# A nanobody against a peptidylprolyl isomerase

The starting design was a 120-residue nanobody directed at a peptidylprolyl isomerase, an enzyme that interconverts cis and trans peptide bonds preceding proline.

Target sequence: MKILAPLLAAAVSFSHLASATGLEIDYLTPAIECSRKTKKGDNIEVHYRGTLQETGKEFDSSYSRGNPLPFQLGAGRVIKGWDEGLVDMCIGEKRRLTIPPDMGYGERAVGPIPGNSVLVFETELMGIKGVKKDEL

Starting nanobody: EVQLVESGGGLVQPGGSLTLSCAASGFTVKDYSVAWYRQAPGKKRELVAGILRKEPLQYDDSVKGRFTISRDNAKNSVYLQMNSLRAEDTAVYYCARFKGLFPDNGALVWGQGTLVTVSS

The predicted pose of the binder on its target:
């Protein structure tokens, strides 16, 4: 079956429609086997470094503060790209999230982040509340 | 308690200069992004310049080449050097601390603002 030709045409069509979708997830650690992966509703702790894709300039980092960020996953406590991009994650796993504006801060400038920015986050799952290290 | 206190505003003639200061307490300014916003009468509050770790991240196009944001970690303060001021720069200027995770301005802590008036 010659799928490549139909997919190429569909890919061109989808590039015109992709502004509302486009979260890109790169897996930075080798495959990690674990018995407990994150799901929506979990209270998790995440280290991160955020940069603007256009400039490569860092706008925030939890590593510089020495404490991972705790939050409830999937609860709207963080930008949409985080709530969607950090599910199904093992403790110790690292991901790079490339977040389009509509899953980040949209067209509004927020702090040092210009309107319509693509955000790049390197993330590291440090823990899931109630899950001990030896339960991995 | 997290606080930001702006100072240095005032009346200046077109072409003049001012330096705005933002003194921070309750957090270490080097660990956060800090930005200057301004709000002219009847306008929405808009980003002017932002800084993370000594380097400016962004300037609004209307202020590029005229304004410089900087940080002094020893004084726990952020500055906005404004040169070649124009009447359109008249606004209340606000300092804000940013933490780039929250979906709205809930991550921002605002100062009280300092008025800059540019007129002859």
């Amino acid at each position: 079956m010659k799928i490549l030709a139909p997919l190429l045409a569909a890919a061109v069509s989808f590039s015109h429609l992709a502004s509302a979708t486009g979260l890109e997830i790169d897996y930075l650690t080798p495959a990690i086997e674990c018995s407990r992966k994150t799901k929506k509703g979990d209270n998790i702790e995440v280290h991160y470094r955020g940069t603007l894709q256009e400039t490569g300039k860092e706008f925030d980092s939890s590593y510089s503060r020495g404490n991972p960020l705790p939050f409830q996953l999937g609860a709207g406590r963080v930008i949409k790209g985080w709530d969607e991009g950090l599910v199904d994650m093992c403790i110790g796993e690292k991901r790079r999230l490339t977040i389009p504006p509509d899953m980040g801060y949209g067209e509004r400038a927020v702090g040092p982040i210009p309107g319509n920015s693509v955000l790049v986050f390197e993330t590291e799952l440090m823990g899931i509340k109630g899950v001990k290290k030896d339960e991995l | 308690e997290v606080q930001l206190v702006e100072s240095g505003g005032g009346l200046v003639q077109p072409g003049g200069s001012l330096t705005l200061s933002c003194a921070a307490s309750g957090f270490t300014v080097k660990d956060y992004s800090v930005a200057w916003y301004r709000q002219a009468p009847g306008k929405k509050r808009e980003l002017v310049a932002g800084i993370l770790r000594k380097e400016p991240l962004q300037y609004d196009d209307s202020v590029k080449g005229r304004f410089t944001i900087s940080r002094d970690n020893a004084k726990n303060s952020v500055y906005l050097q404004m040169n070649s001021l124009r009447a359109e720069d008249t606004a209340v200027y606000y300092c804000a601390r940013f933490k780039g995770l929250f979906p709205d301005n809930g991550a921002l802590v605002w100062g009280q603002g300092t008025l800059v008036t540019v007129s002859s």

However plausible, the structures and binding effects described here were computed, not measured. Numbering is sequential along each chain and follows no antibody scheme.

The nanobody's third binding loop, CDR3, placed Leu101 in a hydrophobic pocket formed by target Tyr48, Leu69, Trp82 and Phe121. Nearby, binder Phe98 lay against target Phe59, Tyr105 and the loop from Val110 to Ile113. CDR1 rested on target Arg65, while Arg53 of CDR2 formed a salt bridge with target Glu58. Each new design was made from, and compared with, the best so far, called the working design.

## 1. L57H+L101F

With L57H in CDR2 and L101F in CDR3, computed binding went down. Leu57 had grazed target Lys57, and Leu101 had occupied the pocket. A rigid phenyl ring may have fitted poorly there, but the design could not be placed reliably, and neither mutation was tested alone.

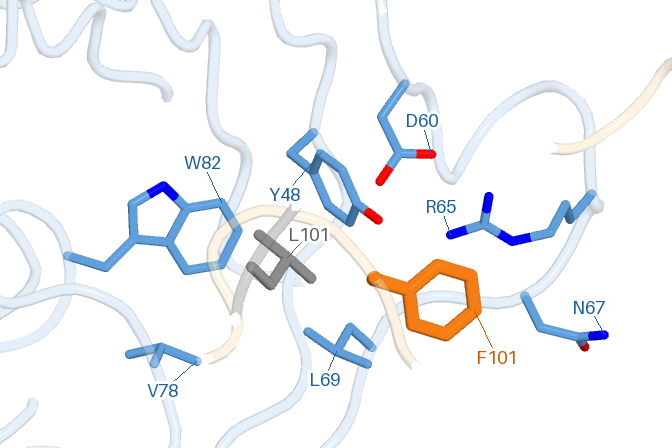
L101F overlaid on the earlier pose near target Tyr48, Leu69 and Trp82, with the old side chain gray, the new one orange and target residues blue. These views use one predicted model apiece and draw its polar contacts as dashes; the text goes by what most predictions agree on, which may be fewer bonds.

## 2. P103G

The CDR3 mutation P103G made the nanobody less likely to bind, by the model. Proline had leaned on target Val78, and no dependable pose emerged with glycine. Removing the ring probably cost nonpolar contact and loosened the loop.

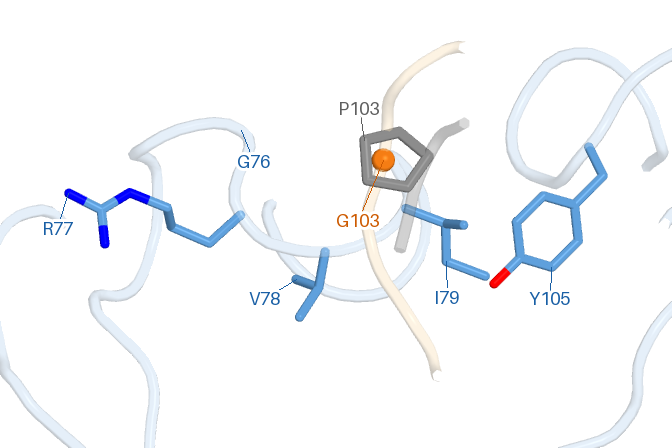
P103G beside target Arg77, Val78 and Ile79.

## 3. Y32V+G100L

Y32V+G100L was predicted to bind more weakly. Tyr32 in CDR1 had lain against target Arg65, and the backbone of Gly100 in CDR3 had hydrogen-bonded to target Asp60 and Tyr105. The new arrangement was uncertain, and either mutation could have been responsible.

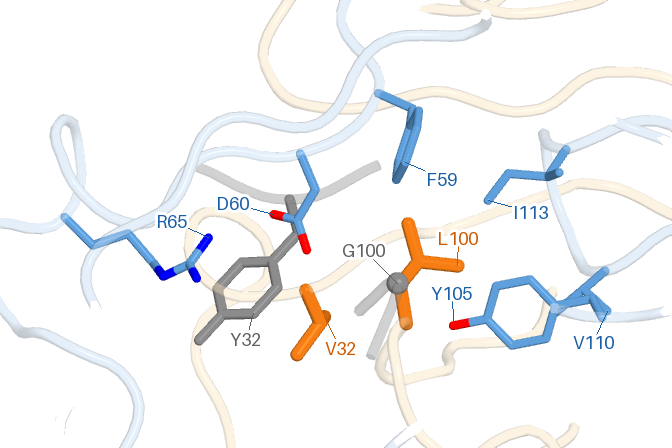
Y32V and G100L with target Asp60, Arg65 and Tyr105.

## 4. Y32E

Y32E lowered computed binding. Glutamate could in principle pair with target Arg65, but no trustworthy pose supported this. The flat tyrosine ring may have offered arginine a surface that a negative charge could not replace.

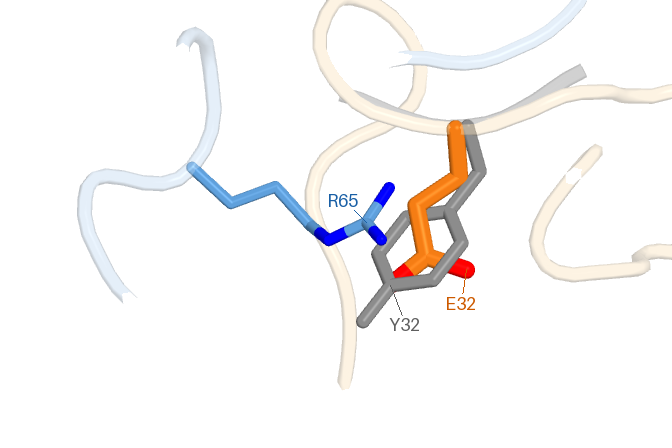
Y32E superimposed on the earlier pose beside target Arg65.

## 5. L52Y

With L52Y in CDR2, computed binding went up sharply. Leucine had touched only target Phe59, whereas tyrosine extended along Glu58, Phe59 and Asp60 and hydrogen-bonded to the backbone of Ser61. Binder Pro56 also gained a backbone hydrogen bond to target Lys57. A broad ring with a polar tip apparently suited this strand, and the mutant became the working design.

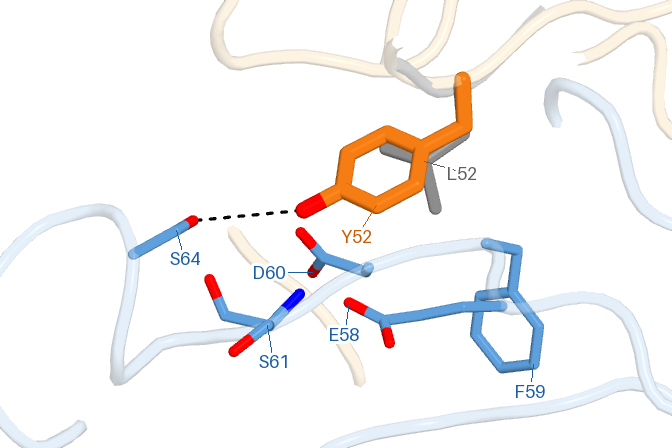
L52Y with target Glu58, Phe59, Asp60 and Ser61.

## 6. Y32H+S33R

The CDR1 pair Y32H+S33R was far less likely to bind, by the model. Tyr32 had met target Arg65, and Ser33 had sat against target Pro112. Arginine may have been too long for the serine's space, though without a credible pose the cause remained open.

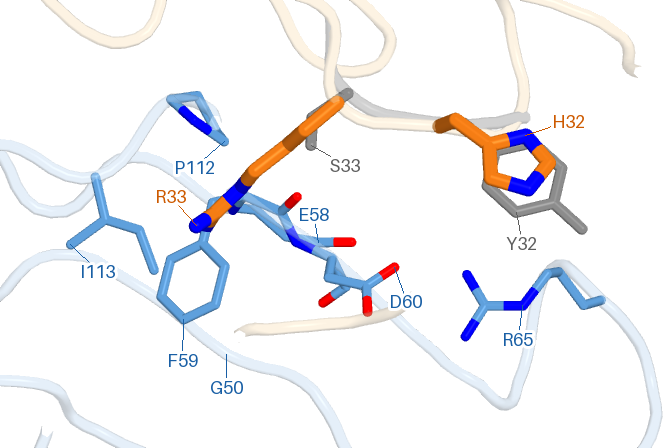
Y32H and S33R laid onto the earlier pose near target Phe59, Arg65 and Pro112.

## 7. F102Y

F102Y, which added a hydroxyl in CDR3, sent computed binding steeply down. Phe102 had only brushed target Leu69 and Tyr105, and the mutant had no well-defined placement. Such light contacts did not explain so large a loss.

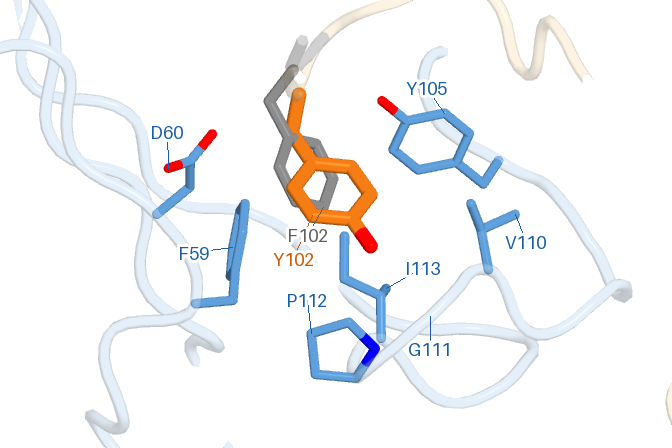
F102Y with target Phe59, Asp60 and Tyr105.

## 8. D31T+Q58N

D31T+Q58N was predicted to bind more tightly. In CDR1, Asp31 had scarcely reached target Arg65; threonine settled against Ser64 and Arg65, its backbone hydrogen-bonding to the latter. In CDR2, Gln58 had touched target Pro114, while the shorter asparagine hydrogen-bonded to the backbone of target Pro112. Either new bond may have helped, and both mutations were carried forward.

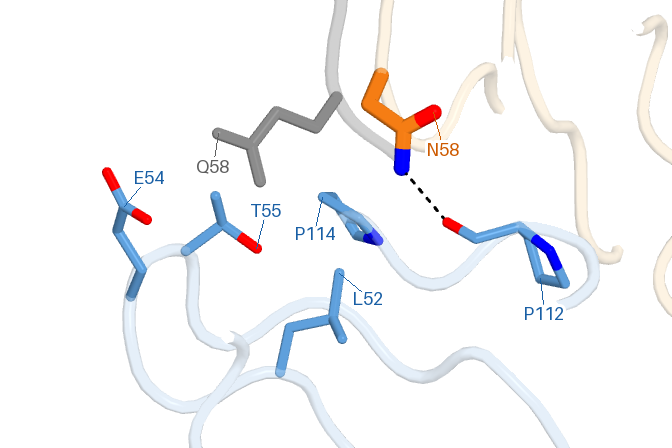
Q58N near target Pro112 and Pro114.

## 9. F98I+L101I

Computed binding was about unchanged by F98I+L101I. Phe98 had spanned a wide target patch including Phe59, Tyr105 and Pro112, but isoleucine reached only Gly111. Ile101 stayed in the pocket, losing target Tyr48 while lying against Val78, Ile79 and Tyr105. These contacts, or a new salt bridge from binder Glu55 to target Lys57, may have offset the missing ring. Neither mutation was kept.

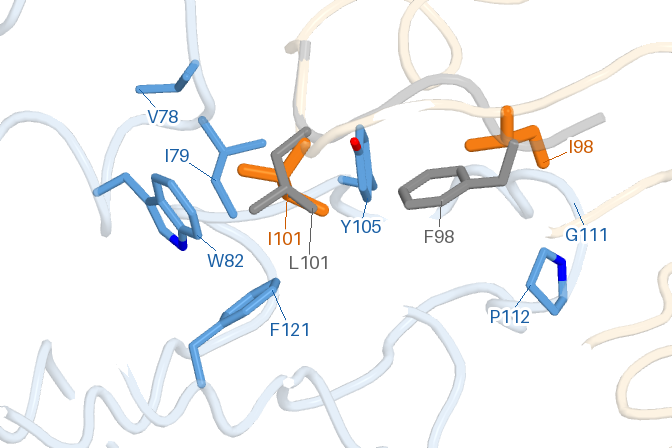
F98I and L101I with target Val78, Trp82 and Gly111.

## 10. P56Y+L57D

With P56Y+L57D in CDR2, the nanobody was predicted to bind much more weakly. Tyr56 reached target Leu52, Lys57 and Pro112, trading proline's backbone hydrogen bond with Lys57 for a bond to the Pro112 backbone. Binder Leu57 had covered target Lys57, Phe59 and Pro112, whereas aspartate made no lasting contact. A short, charged side chain probably suited this largely nonpolar patch poorly, although its effect was not isolated.

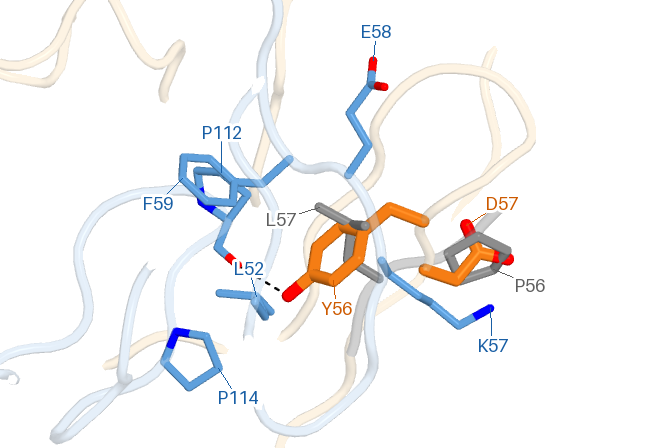
P56Y and L57D beside target Leu52, Lys57, Phe59 and Pro112.

## 11. L101Y+P103W

L101Y+P103W was about as likely to bind as the working design, by the model. Tyr101 touched only target Leu69, giving up leucine's pocket contacts and backbone hydrogen bonds. Trp103 met target Tyr105 in place of Arg77 and Val78, and binder Phe102 lost its backbone bond to Tyr105. The contacts did not explain why these losses were tolerated, and the pair was not adopted.

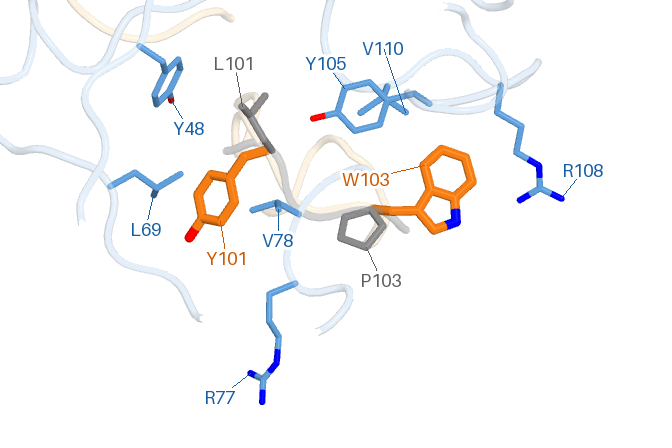
L101Y and P103W with target Leu69, Val78 and Tyr105.

## 12. L101V+P103V

L101V+P103V raised computed binding. Val101 exchanged target Tyr48 for Val78, retaining Trp82, Phe121 and its backbone hydrogen bonds to Ile79 and Tyr105. Val103 lay along target Arg77, Val78 and Ile79 and formed a main-chain hydrogen bond with Arg77. Binder Phe102 also gained contact with target Leu69 and Val78.

Valine favors an extended backbone and, unlike proline, has an amide hydrogen to donate, so the pair may have helped CDR3 align with this target loop. Both mutations entered the working design.

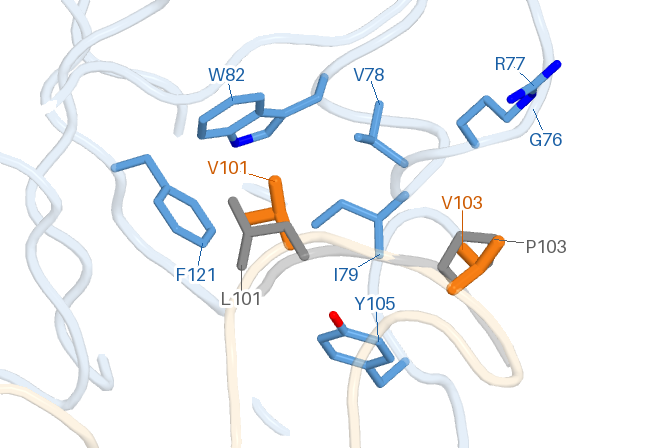
L101V and P103V with target Arg77, Val78, Ile79 and Trp82.

## 13. P56V+G100L

After P56V+G100L, computed binding fell a long way. Val56 touched target Lys57 and Phe59, and Leu100 met target Phe59, Asp60, Pro112 and Ile113. However, the backbone hydrogen bonds from these positions to Lys57 and Asp60 disappeared, as did the bond from binder Tyr32 to target Arg65. Binder Ala35 also left target Gly111 and Pro112, suggesting that added bulk had shifted the nanobody.

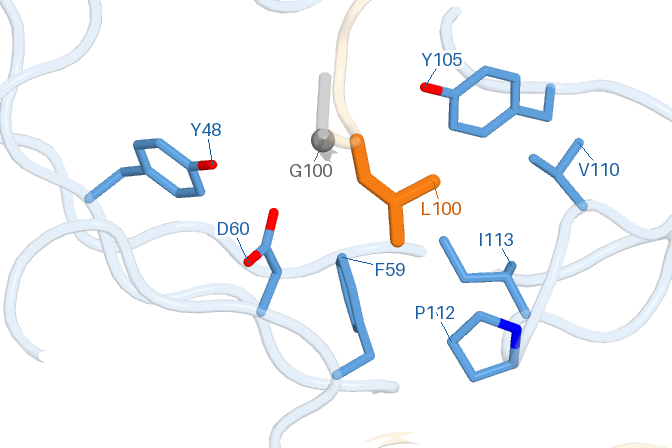
G100L among target Phe59, Asp60, Pro112 and Ile113.

## 14. G100L+F102K

By the model, G100L+F102K was much less likely to bind. Leu100 added contacts around target Phe59 and Ile113 but lacked glycine's bond to Asp60. Lys102 still reached target Leu69, yet lost phenylalanine's contact with Val78 and its backbone bond to Tyr105. Crowding at one position and charge beside a nonpolar surface at the other could both have contributed.

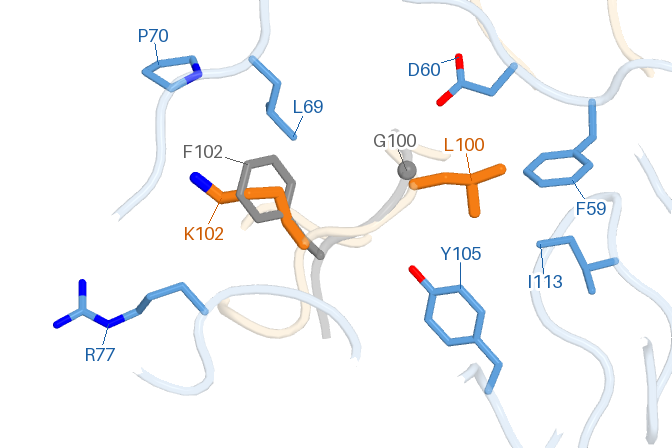
G100L and F102K with target Asp60, Leu69 and Tyr105.

## 15. P56V+F98L

P56V+F98L left computed binding essentially level. Val56 preserved the backbone bond to target Lys57. Leu98 covered less of the target than phenylalanine, touching Phe59, Asp60 and Pro112, while binder Gly100 switched its hydrogen bond from target Asp60 to Tyr105. Leucine seemed an adequate hydrophobic substitute in this pairing, but the working design stayed as it was.

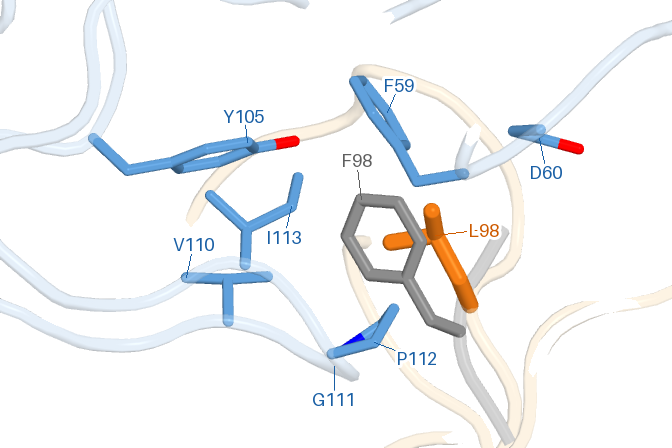
F98L near target Phe59, Asp60 and Pro112.

## 16. G100L

On its own, G100L was predicted to bind more weakly. Leucine kept the backbone bond to target Asp60 and added contacts with Phe59, Pro112 and Ile113. Elsewhere, binder Tyr32 lost its bond to target Arg65, and binder Ala35 and Tyr37 lost close contact with target Pro112 and Gly111, respectively. Glycine probably allowed a closer overall fit, consistent with the decline in every design carrying Leu100.

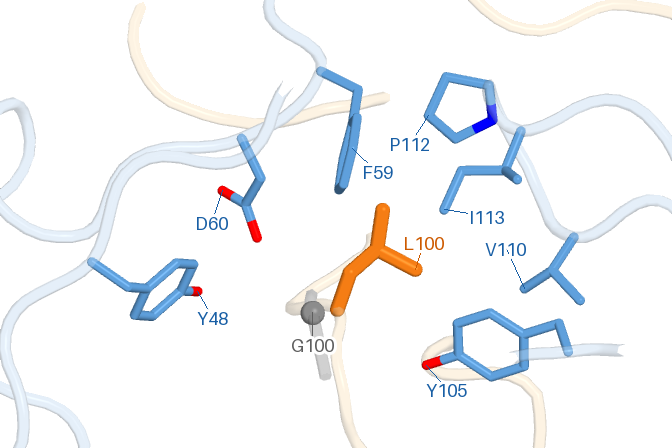
G100L beside target Phe59, Asp60, Tyr105 and Ile113.

## 17. L57T+F98I

L57T+F98I brought computed binding down greatly. Thr57 did not maintain leucine's contacts with target Lys57, Phe59 and Pro112, and Ile98 retained only Pro112 from phenylalanine's broad patch. Binder Tyr32, Pro56 and Asn58 also lost hydrogen bonds. Because F98I had been tolerated in design 9, losing Leu57 was a likely contributor, although the accompanying residues differed.

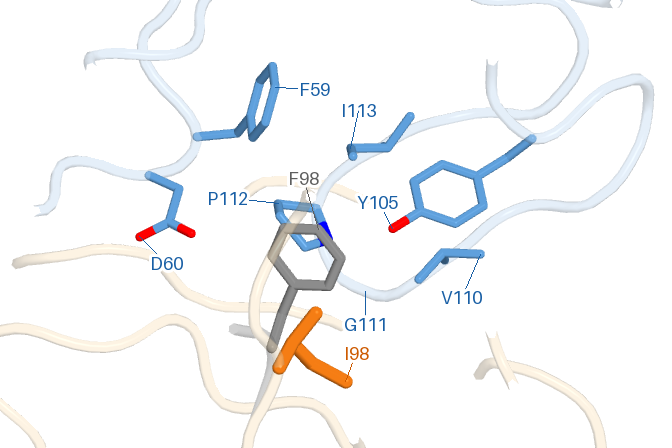
F98I with target Phe59, Tyr105 and Pro112.

## The final design and what the target favors

The best design carried D31T+L52Y+Q58N+L101V+P103V, accumulated through designs 5, 8 and 12. It was predicted to bind far more tightly than the starting nanobody, with a confidently modelled interface.

Final nanobody: EVQLVESGGGLVQPGGSLTLSCAASGFTVKTYSVAWYRQAPGKKRELVAGIYRKEPLNYDDSVKGRFTISRDNAKNSVYLQMNSLRAEDTAVYYCARFKGVFVDNGALVWGQGTLVTVSS

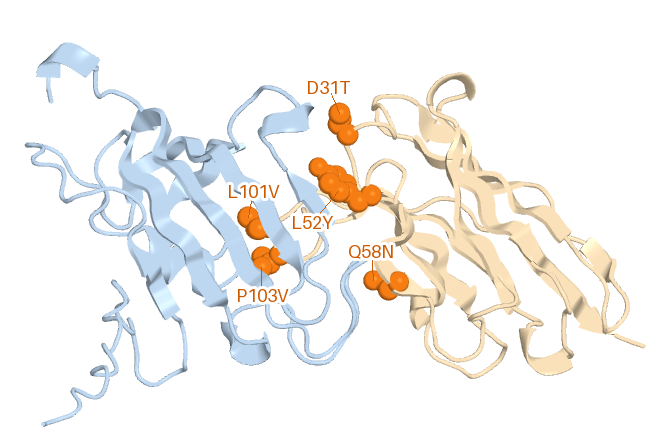
The whole final complex, with the target pale blue, the binder pale orange and side chains that differ from the start as orange spheres.

Along the target strand from Lys57 to Ser61, the predictions favored tyrosine at binder position 52, the only gain traced to a single mutation, and hydrophobic leucine at 57. They also favored a pair of small polar residues, binder Thr31 and Asn58, hydrogen-bonded to target Arg65 and Pro112.

In CDR3, they favored a sizeable hydrophobic side chain at 98, glycine at 100 and phenylalanine at 102. Valines at 101 and 103 did best as a pair, combining pocket contact with main-chain bonds to target Ile79 and Arg77; larger residues there brought no gain.

The predictions argued against leucine at binder position 100, glycine at 103, tyrosine at 102 and replacing Tyr32. Polar or charged residues at 57 also fared poorly, though only tested in pairs. Extra contact at one position was a poor trade when it came with a looser fit across the rest of the interface.